# A nanobody against a Listeria ABM domain-containing protein

## The starting design

The starting design is a nanobody that lies across a helical patch, a loop and a neighbouring strand of its target, an ABM domain-containing protein from Listeria. All structures and binding outcomes described here are computed, and none has been measured.

Target sequence: MLHIEARITIKAEQTNAFLQAAQEVIAATRAEVGNHGYELVQSTENETVYYMLEKWEDMDAITKHNESKHFKNFQKLAANFVAKPLEIAVLTPIER

Starting nanobody: EVQLVESGGGLVQAGGSLRLSCVASGIKNKLFYLAWYRQPPGNERDWVATIFNELILYADSVKGRFTVSRDNAKNTLYLQMNSLEPEDTATYYCWDTFRRIWGQGTLVTVSS

This is the structural model for those sequences.
Amino acid sequence: MLHIEARITIKAEQTNAFLQAAQEVIAATRAEVGNHGYELVQSTENETVYYMLEKWEDMDAITKHNESKHFKNFQKLAANFVAKPLEIAVLTPIER
Amino acid sequence: EVQLVESGGGLVQAGGSLRLSCVASGIKNKLFYLAWYRQPPGNERDWVATIFNELILYADSVKGRFTVSRDNAKNTLYLQMNSLEPEDTATYYCWDTFRRIWGQGTLVTVSS
């Protein structure tokens, strides 16, 4: 089991476009065989900062996700609403 | 075993162009989240450009002058730099965001 924390910083004026695009990619990602969780959350300290909290079976599942049509479509839209590059941490759980 | 090797740096006159390459070796999957950074002499490392599949981003200081691209068959990231200015003088580094690996850097010197 691998965890990903993706920190997403949004242009404030693009928030609705971001949330609309996120709904679609979340639904499609949760249907992927190797996905065990995909949740969008917001920072309590900076309302333009969001995190995608992800759980994946293994690195192969993450690779297949990155090749998926729904993720690539999200990436095309993301150029319009992100303020800077997504920040990624790939993590392992401490406990099972 | 993943390695990033930059090349294409050199001395160029202001207004000139240069293309940098970053060859990624040892990658066994198609997980690519690559970026260019630069470190001017005596300064900190600054973000330049990012390519993550369809997501392509540029720092404001290089928009319209620099273009990042990727050749999947060669596992190579490119940075086409046009209209170079003396302020673009730096060591340019390739960065793999998922694997957190830097290349060795390639020096670009822009003379006036």
């Amino acid at each position: 089991m691998l965890h990903i924390e993706a920190r997403i910083t949004i242009k404030a004026e693009q928030t609705n476009a971001f949330l609309q695009a996120a709904q679609e990619v979340i639904a499609a990602t949760r249907a992927e065989v190797g996905n065990h969780g995909y949740e969008l959350v917001q920072s309590t300290e900076n309302e333009t900062v969001y995190y995608m909290l992800e759980k994946w079976e293994d690195m192969d599942a993450i690779t297949k996700h990155n090749e998926s049509k729904h993720f690539k479509n999200f990436q095309k839209l993301a150029a319009n609403f992100v303020a800077k590059p997504l920040e990624i941490a790939v993590l392992t759980p401490i406990e099972r | 075993e993943v390695q990033l090797v930059e090349s294409g740096g050199g001395l160029v006159q202001a207004g000139g162009s240069l293309r940098l390459s970053c060859v990624a070796s040892g990658i066994k999957n198609k997980l690519f989240y690559l970026a260019w950074y630069r470190q001017p002499p005596g300064n900190e490392r600054d973000w330049v450009a990012t390519i993550f599949n369809e997501l392509i981003l540029y720092a404001d200081s290089v928009k319209g002058r620099f273009t990042v691209s990727r050749d999947n068959a060669k596992n190579t990231l490119y940075l086409q730099m046009n209209s170079l200015e003396p302020e673009d003088t730096a060591t340019y580094y390739c960065w793999d965001t998922f694997r957190r690996i830097w290349g060795q850097g390639t020096l670009v010197t822009v003379s006036s």

Numbering is sequential along each chain, without an antibody scheme. In the binder's CDR1, K30 and L31 meet the helical patch at target I62, N66 and E67, while Y33 reaches target L86 and I88. CDR2 spreads from target N66 across F71 and Q75 to the loop at V82 and P85, where framework W47 joins it. CDR3 gathers around target I88 in the strand.

Each round makes substitutions in the template, meaning the best design so far, and is compared with it.

## Round 1: T97E

Q: Binder T97, in CDR3, rests against target I88. What does T97E do?

A: Predicted binding is improved, and T97E enters the template. The glutamate keeps the contact and adds a hydrogen bond to the I88 backbone. Its longer reach may suit the strand's exposed polar groups, though that alone does not establish the cause of the gain.

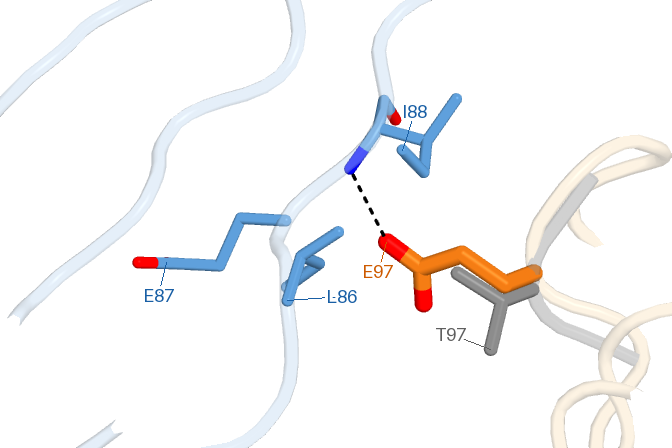
T97E near target L86, E87 and I88, with the old side chain gray, the new one orange and target residues blue. In every panel, a dashed line is a polar contact in that particular model; only those that persist from model to model count as bonds in the text.

## Round 2: F52L

Q: In CDR2, binder F52 lies against target F71, and its backbone hydrogen-bonds to target Q75. How does F52L fare?

A: Predicted binding is greatly reduced, so F52 stays. Leucine leans on Q75 but loses F71 and the hydrogen bond. Binder K30 also leaves target E67, and binder E54 leaves target K72. A branched aliphatic group may fit poorly where the flat ring sits.

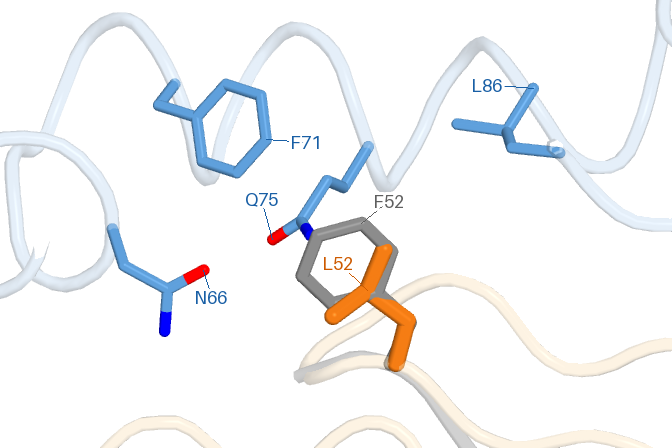
F52L with target N66, F71, Q75 and L86.

## Round 3: N29M

Q: Binder N29, in CDR1, only grazes target M59 and T63. What follows from N29M?

A: Predicted binding is reduced, and the substitution is dropped. Methionine merely brushes M59, so its flexible, nonpolar chain seems to find no firm seat. Elsewhere, binder F98 gains target V90, while binder K30 loses target E67.

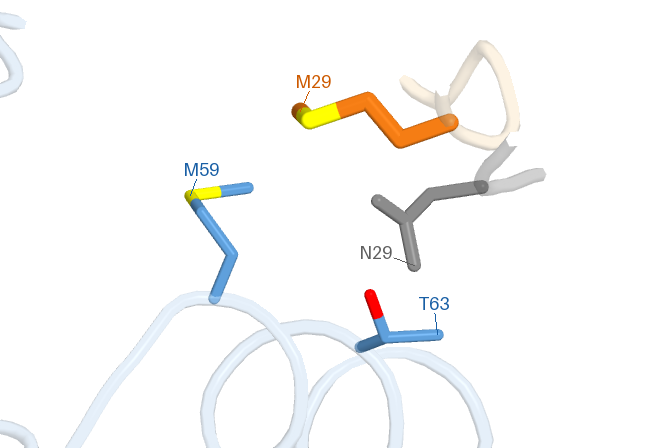
N29M beside target M59 and T63.

## Round 4: Y33R

Q: Binder Y33, in CDR1, covers target L86 and I88 and hydrogen-bonds to the L86 backbone. What happens with Y33R?

A: The template keeps Y33, because predicted binding is sharply reduced. No reliable bound arrangement emerges, so new contacts cannot be read. Arginine can donate hydrogen bonds, but its charge is probably unwelcome against these nonpolar side chains.

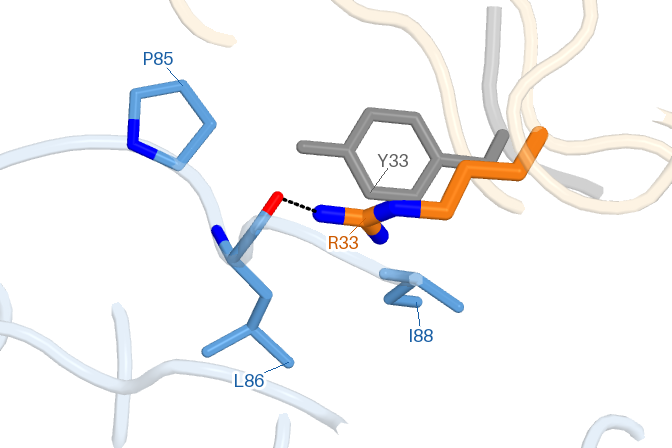
Y33R with target P85, L86 and I88.

## Round 5: E97G

Q: Binder E97 touches target I88 and hydrogen-bonds to its backbone. What is the effect of E97G?

A: Predicted binding is essentially unchanged, and E97 is retained. Glycine hardly reaches I88, so the glutamate's hydrogen bond appears dispensable. The gain in round 1 may owe more to removing the β-branched threonine than to adding that bond.

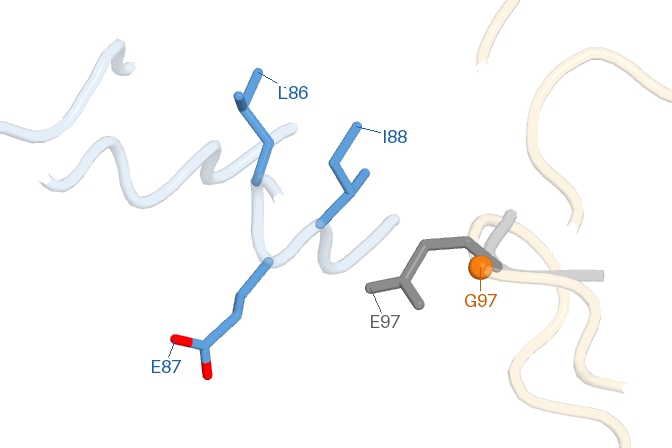
E97G near target L86, E87 and I88.

## Round 6: L55I

Q: Binder L55, in CDR2, nestles against target Q75, A78 and A79. How does L55I compare?

A: Predicted binding is much reduced, and L55 remains. Isoleucine meets Q75 and K76 but leaves both alanines. Binder F52 loses its hydrogen bond to Q75, and binder E54 loses target K72 and Q75. New contacts, from binder L31 to target M59 and T63 and from binder N53 to target N66, do not compensate. Branching closer to the backbone probably shifts CDR2 on the helix.

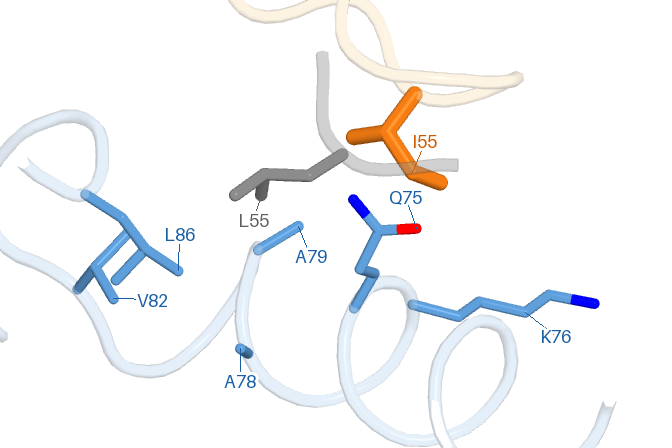
L55I with target Q75, K76, A78, A79, V82 and L86.

## Round 7: Y33K

Q: Binder Y33 lies over target L86 and I88, with its hydrogen bond to the L86 backbone. What does Y33K bring?

A: Predicted binding is reduced by a wide margin, and Y33 is kept. As with arginine, the complex cannot be modelled with confidence. Both results suggest that a flexible, positive chain is a poor replacement for a ring on this hydrophobic surface.

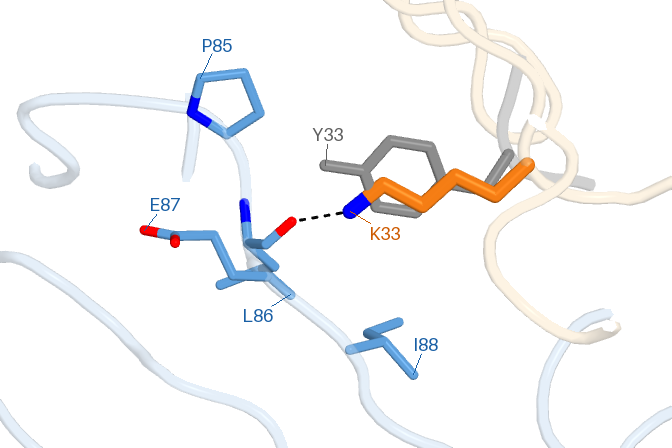
Y33K with target P85, L86, E87 and I88.

## Round 8: N29Y

Q: Binder N29 has only faint contact with target M59 and T63. How does N29Y turn out?

A: N29Y joins the template, as predicted binding is improved. Tyrosine settles against M59, plausibly because a broad, rigid ring covers that side chain better than asparagine or methionine does. Binder K30 loses target E67 here too, so that loss is unlikely to explain the methionine result.

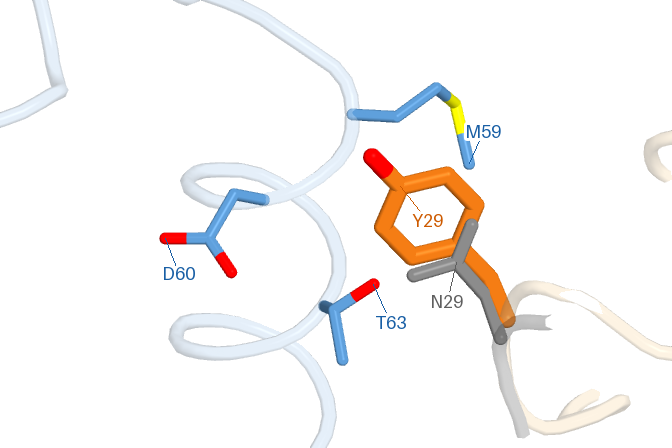
N29Y beside target M59, D60 and T63.

## Round 9: F52L

Q: With Y29 in place, binder F52 still meets target F71 and bonds through its backbone to target Q75. What does F52L do in this setting?

A: Once more predicted binding is greatly reduced, and F52 stays. Leucine only skims target N66 and Q75, without the F71 contact or the hydrogen bond. The change in CDR1 apparently does nothing to ease its fit.

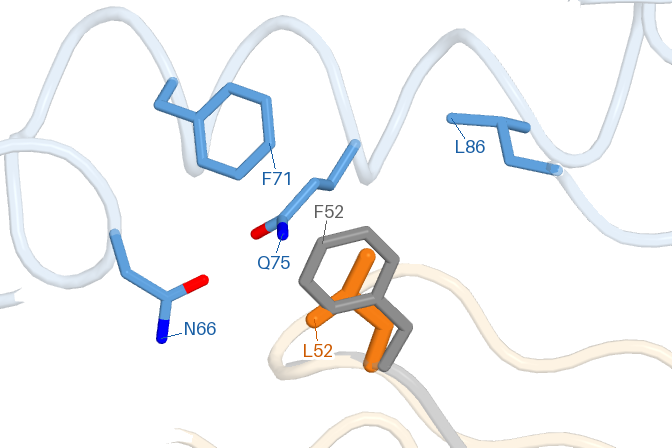
F52L with target N66, F71, Q75 and L86.

## Round 10: R100I

Q: Binder R100, in CDR3, hydrogen-bonds to the backbone of target I88. What comes of R100I?

A: Predicted binding is strongly reduced, so the substitution is discarded. Isoleucine makes no lasting contact with the target. It is shorter and has no side-chain donor, which probably leaves it unable to engage the strand backbone.

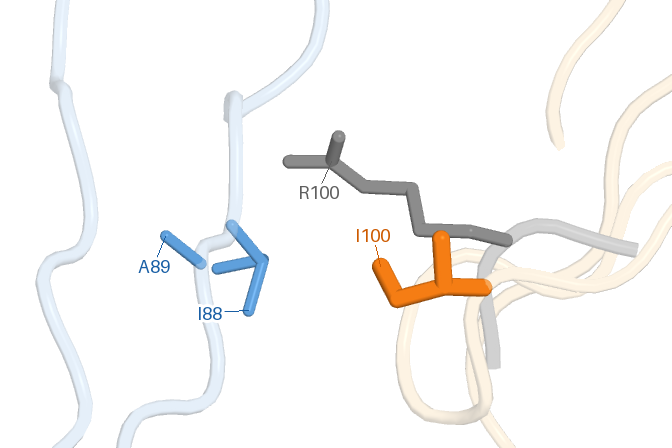
R100I near target I88 and A89.

## Round 11: F52R/F98Y

Q: Binder F52 contacts target F71 and Q75, while binder F98, in CDR3, leans on target I88. How does F52R/F98Y fare?

A: Predicted binding is severely reduced, and neither substitution is kept. The modelled placement is too uncertain to give contacts. A charge beside F71 or a hydroxyl beside I88 could be costly, but the two effects cannot be separated.

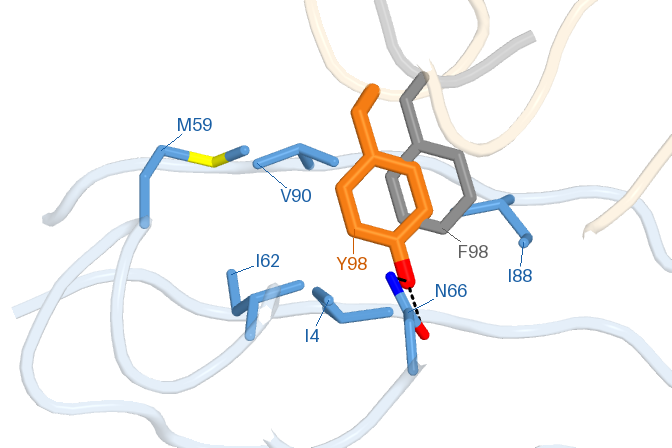
F98Y with target I4, M59, I62, N66, I88 and V90.

## Round 12: N53G/R100K

Q: Binder N53, in CDR2, hydrogen-bonds to the backbone of target N66, and both touches and bonds to target Q75. Binder R100 bonds to the backbone of target I88. What does N53G/R100K do?

A: Predicted binding is improved, and both substitutions are carried forward. Glycine makes little contact with Q75, while lysine preserves the bond to I88. Binder K30 gains a salt bridge to target E67, and the backbone of binder E54 gains a hydrogen bond to Q75. Glycine may let CDR2 settle differently, and lysine supplies the donor that isoleucine lacks, but neither can be credited alone.

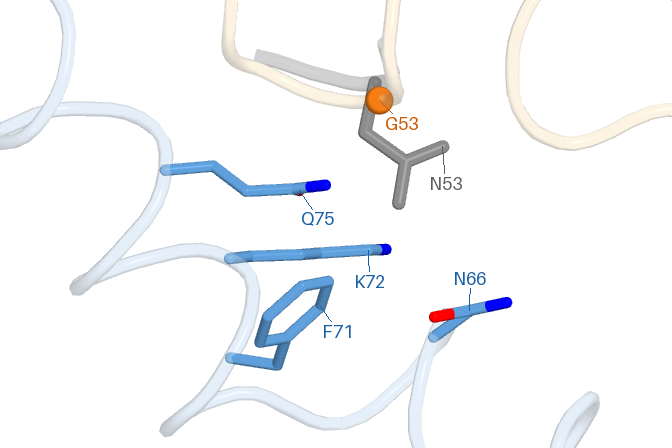
N53G with target N66, F71, K72 and Q75.

## Round 13: F52N

Q: Binder F52, now next to G53, keeps its contact with target F71 and its backbone bond to target Q75. What follows from F52N?

A: Predicted binding is about the same, and the template keeps F52. Asparagine holds the Q75 bond but gives up F71. Binder Y33 moves from target L86 to touch and hydrogen-bond with target N66, binder F32 gains target E67, and binder L57 loses target P85. This rearrangement may offset the missing ring, which is evidently not essential in this template.

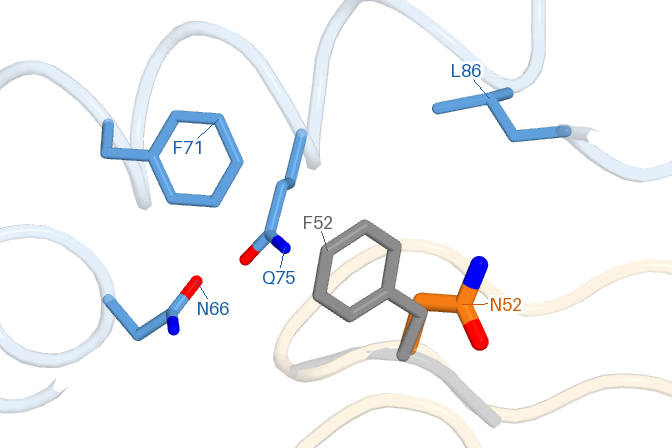
F52N with target N66, F71, Q75 and L86.

## Round 14: F52L

Q: In that same template, binder F52 touches target F71 and bonds to target Q75. How does F52L compare here?

A: Predicted binding is again greatly reduced, leaving F52 in place. Leucine loses F71 but keeps the Q75 bond, while binder T50 gains target P85 and binder F98 gains target M59. Asparagine also loses F71, so these contacts do not explain the drop. Possibly the site prefers the flat end of a ring or amide to leucine's forked tip.

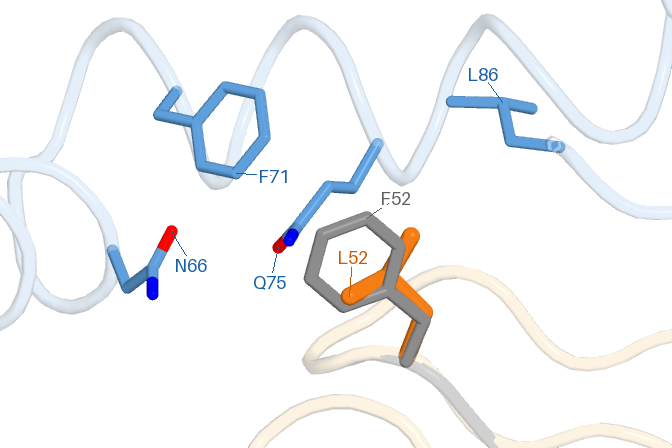
F52L with target N66, F71, Q75 and L86.

## Round 15: L57F

Q: Binder L57, in CDR2, sits against target A79, V82 and P85. What is the effect of L57F?

A: Predicted binding is sharply reduced, so L57 stays. No dependable bound structure is obtained. Phenylalanine is also hydrophobic, but its larger, stiffer ring may crowd the space between helix and loop.

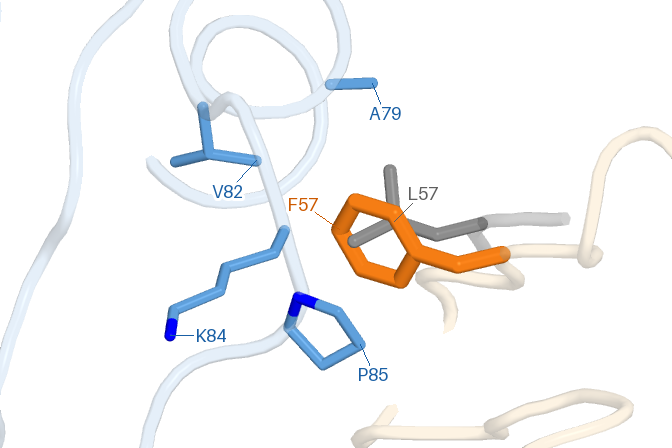
L57F with target A79, V82, K84 and P85.

## Round 16: K30R

Q: Binder K30, in CDR1, forms a salt bridge with target E67. What happens with K30R?

A: Predicted binding is effectively unchanged, and K30 is retained. Arginine keeps the salt bridge, and binder Y29 gains contact with target D60. Either positive side chain seems able to pair with this glutamate.

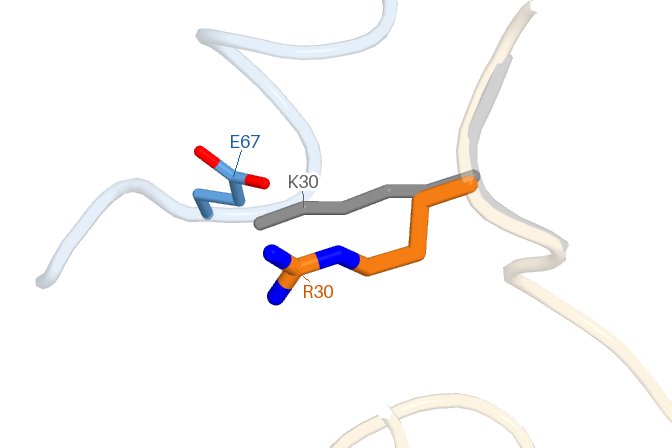
K30R beside target E67.

## The final design

The best design carries N29Y/N53G/T97E/R100K. Its predicted binding is greatly improved over the start, and its interface is modelled with confidence.

Final nanobody: EVQLVESGGGLVQAGGSLRLSCVASGIKYKLFYLAWYRQPPGNERDWVATIFGELILYADSVKGRFTVSRDNAKNTLYLQMNSLEPEDTATYYCWDEFRKIWGQGTLVTVSS

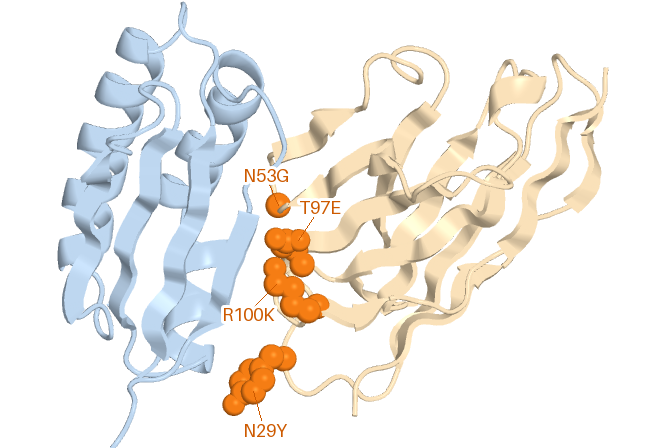
The whole final complex, with the target pale blue, the binder pale orange and the side chains that differ from the start as orange spheres.

## What this target wants

The predictions favor closely fitted nonpolar contacts, supported by hydrogen bonds to the target's backbone. Around target L86 and I88, they favor tyrosine at binder 33 over arginine or lysine, and a long hydrogen-bond donor at binder 100, where arginine or lysine serves and isoleucine is costly. Binder F98 covers target I88 and V90, though it is never varied alone. At binder 97, glutamate is preferred to threonine, and glycine does about as well as glutamate.

Along target Q75 to P85, shape appears to matter as much as hydrophobicity. The predictions favor leucine at binder 55 and 57, and disfavor isoleucine at 55 and phenylalanine at 57. At binder 52, facing target F71 and Q75, they favor phenylalanine, tolerate asparagine in the final template and consistently disfavor leucine. Glycine at binder 53 is supported only together with K100.

Near target M59, the predictions favor tyrosine at binder 29 over asparagine or methionine. Opposite target E67, lysine and arginine at binder 30 serve about equally.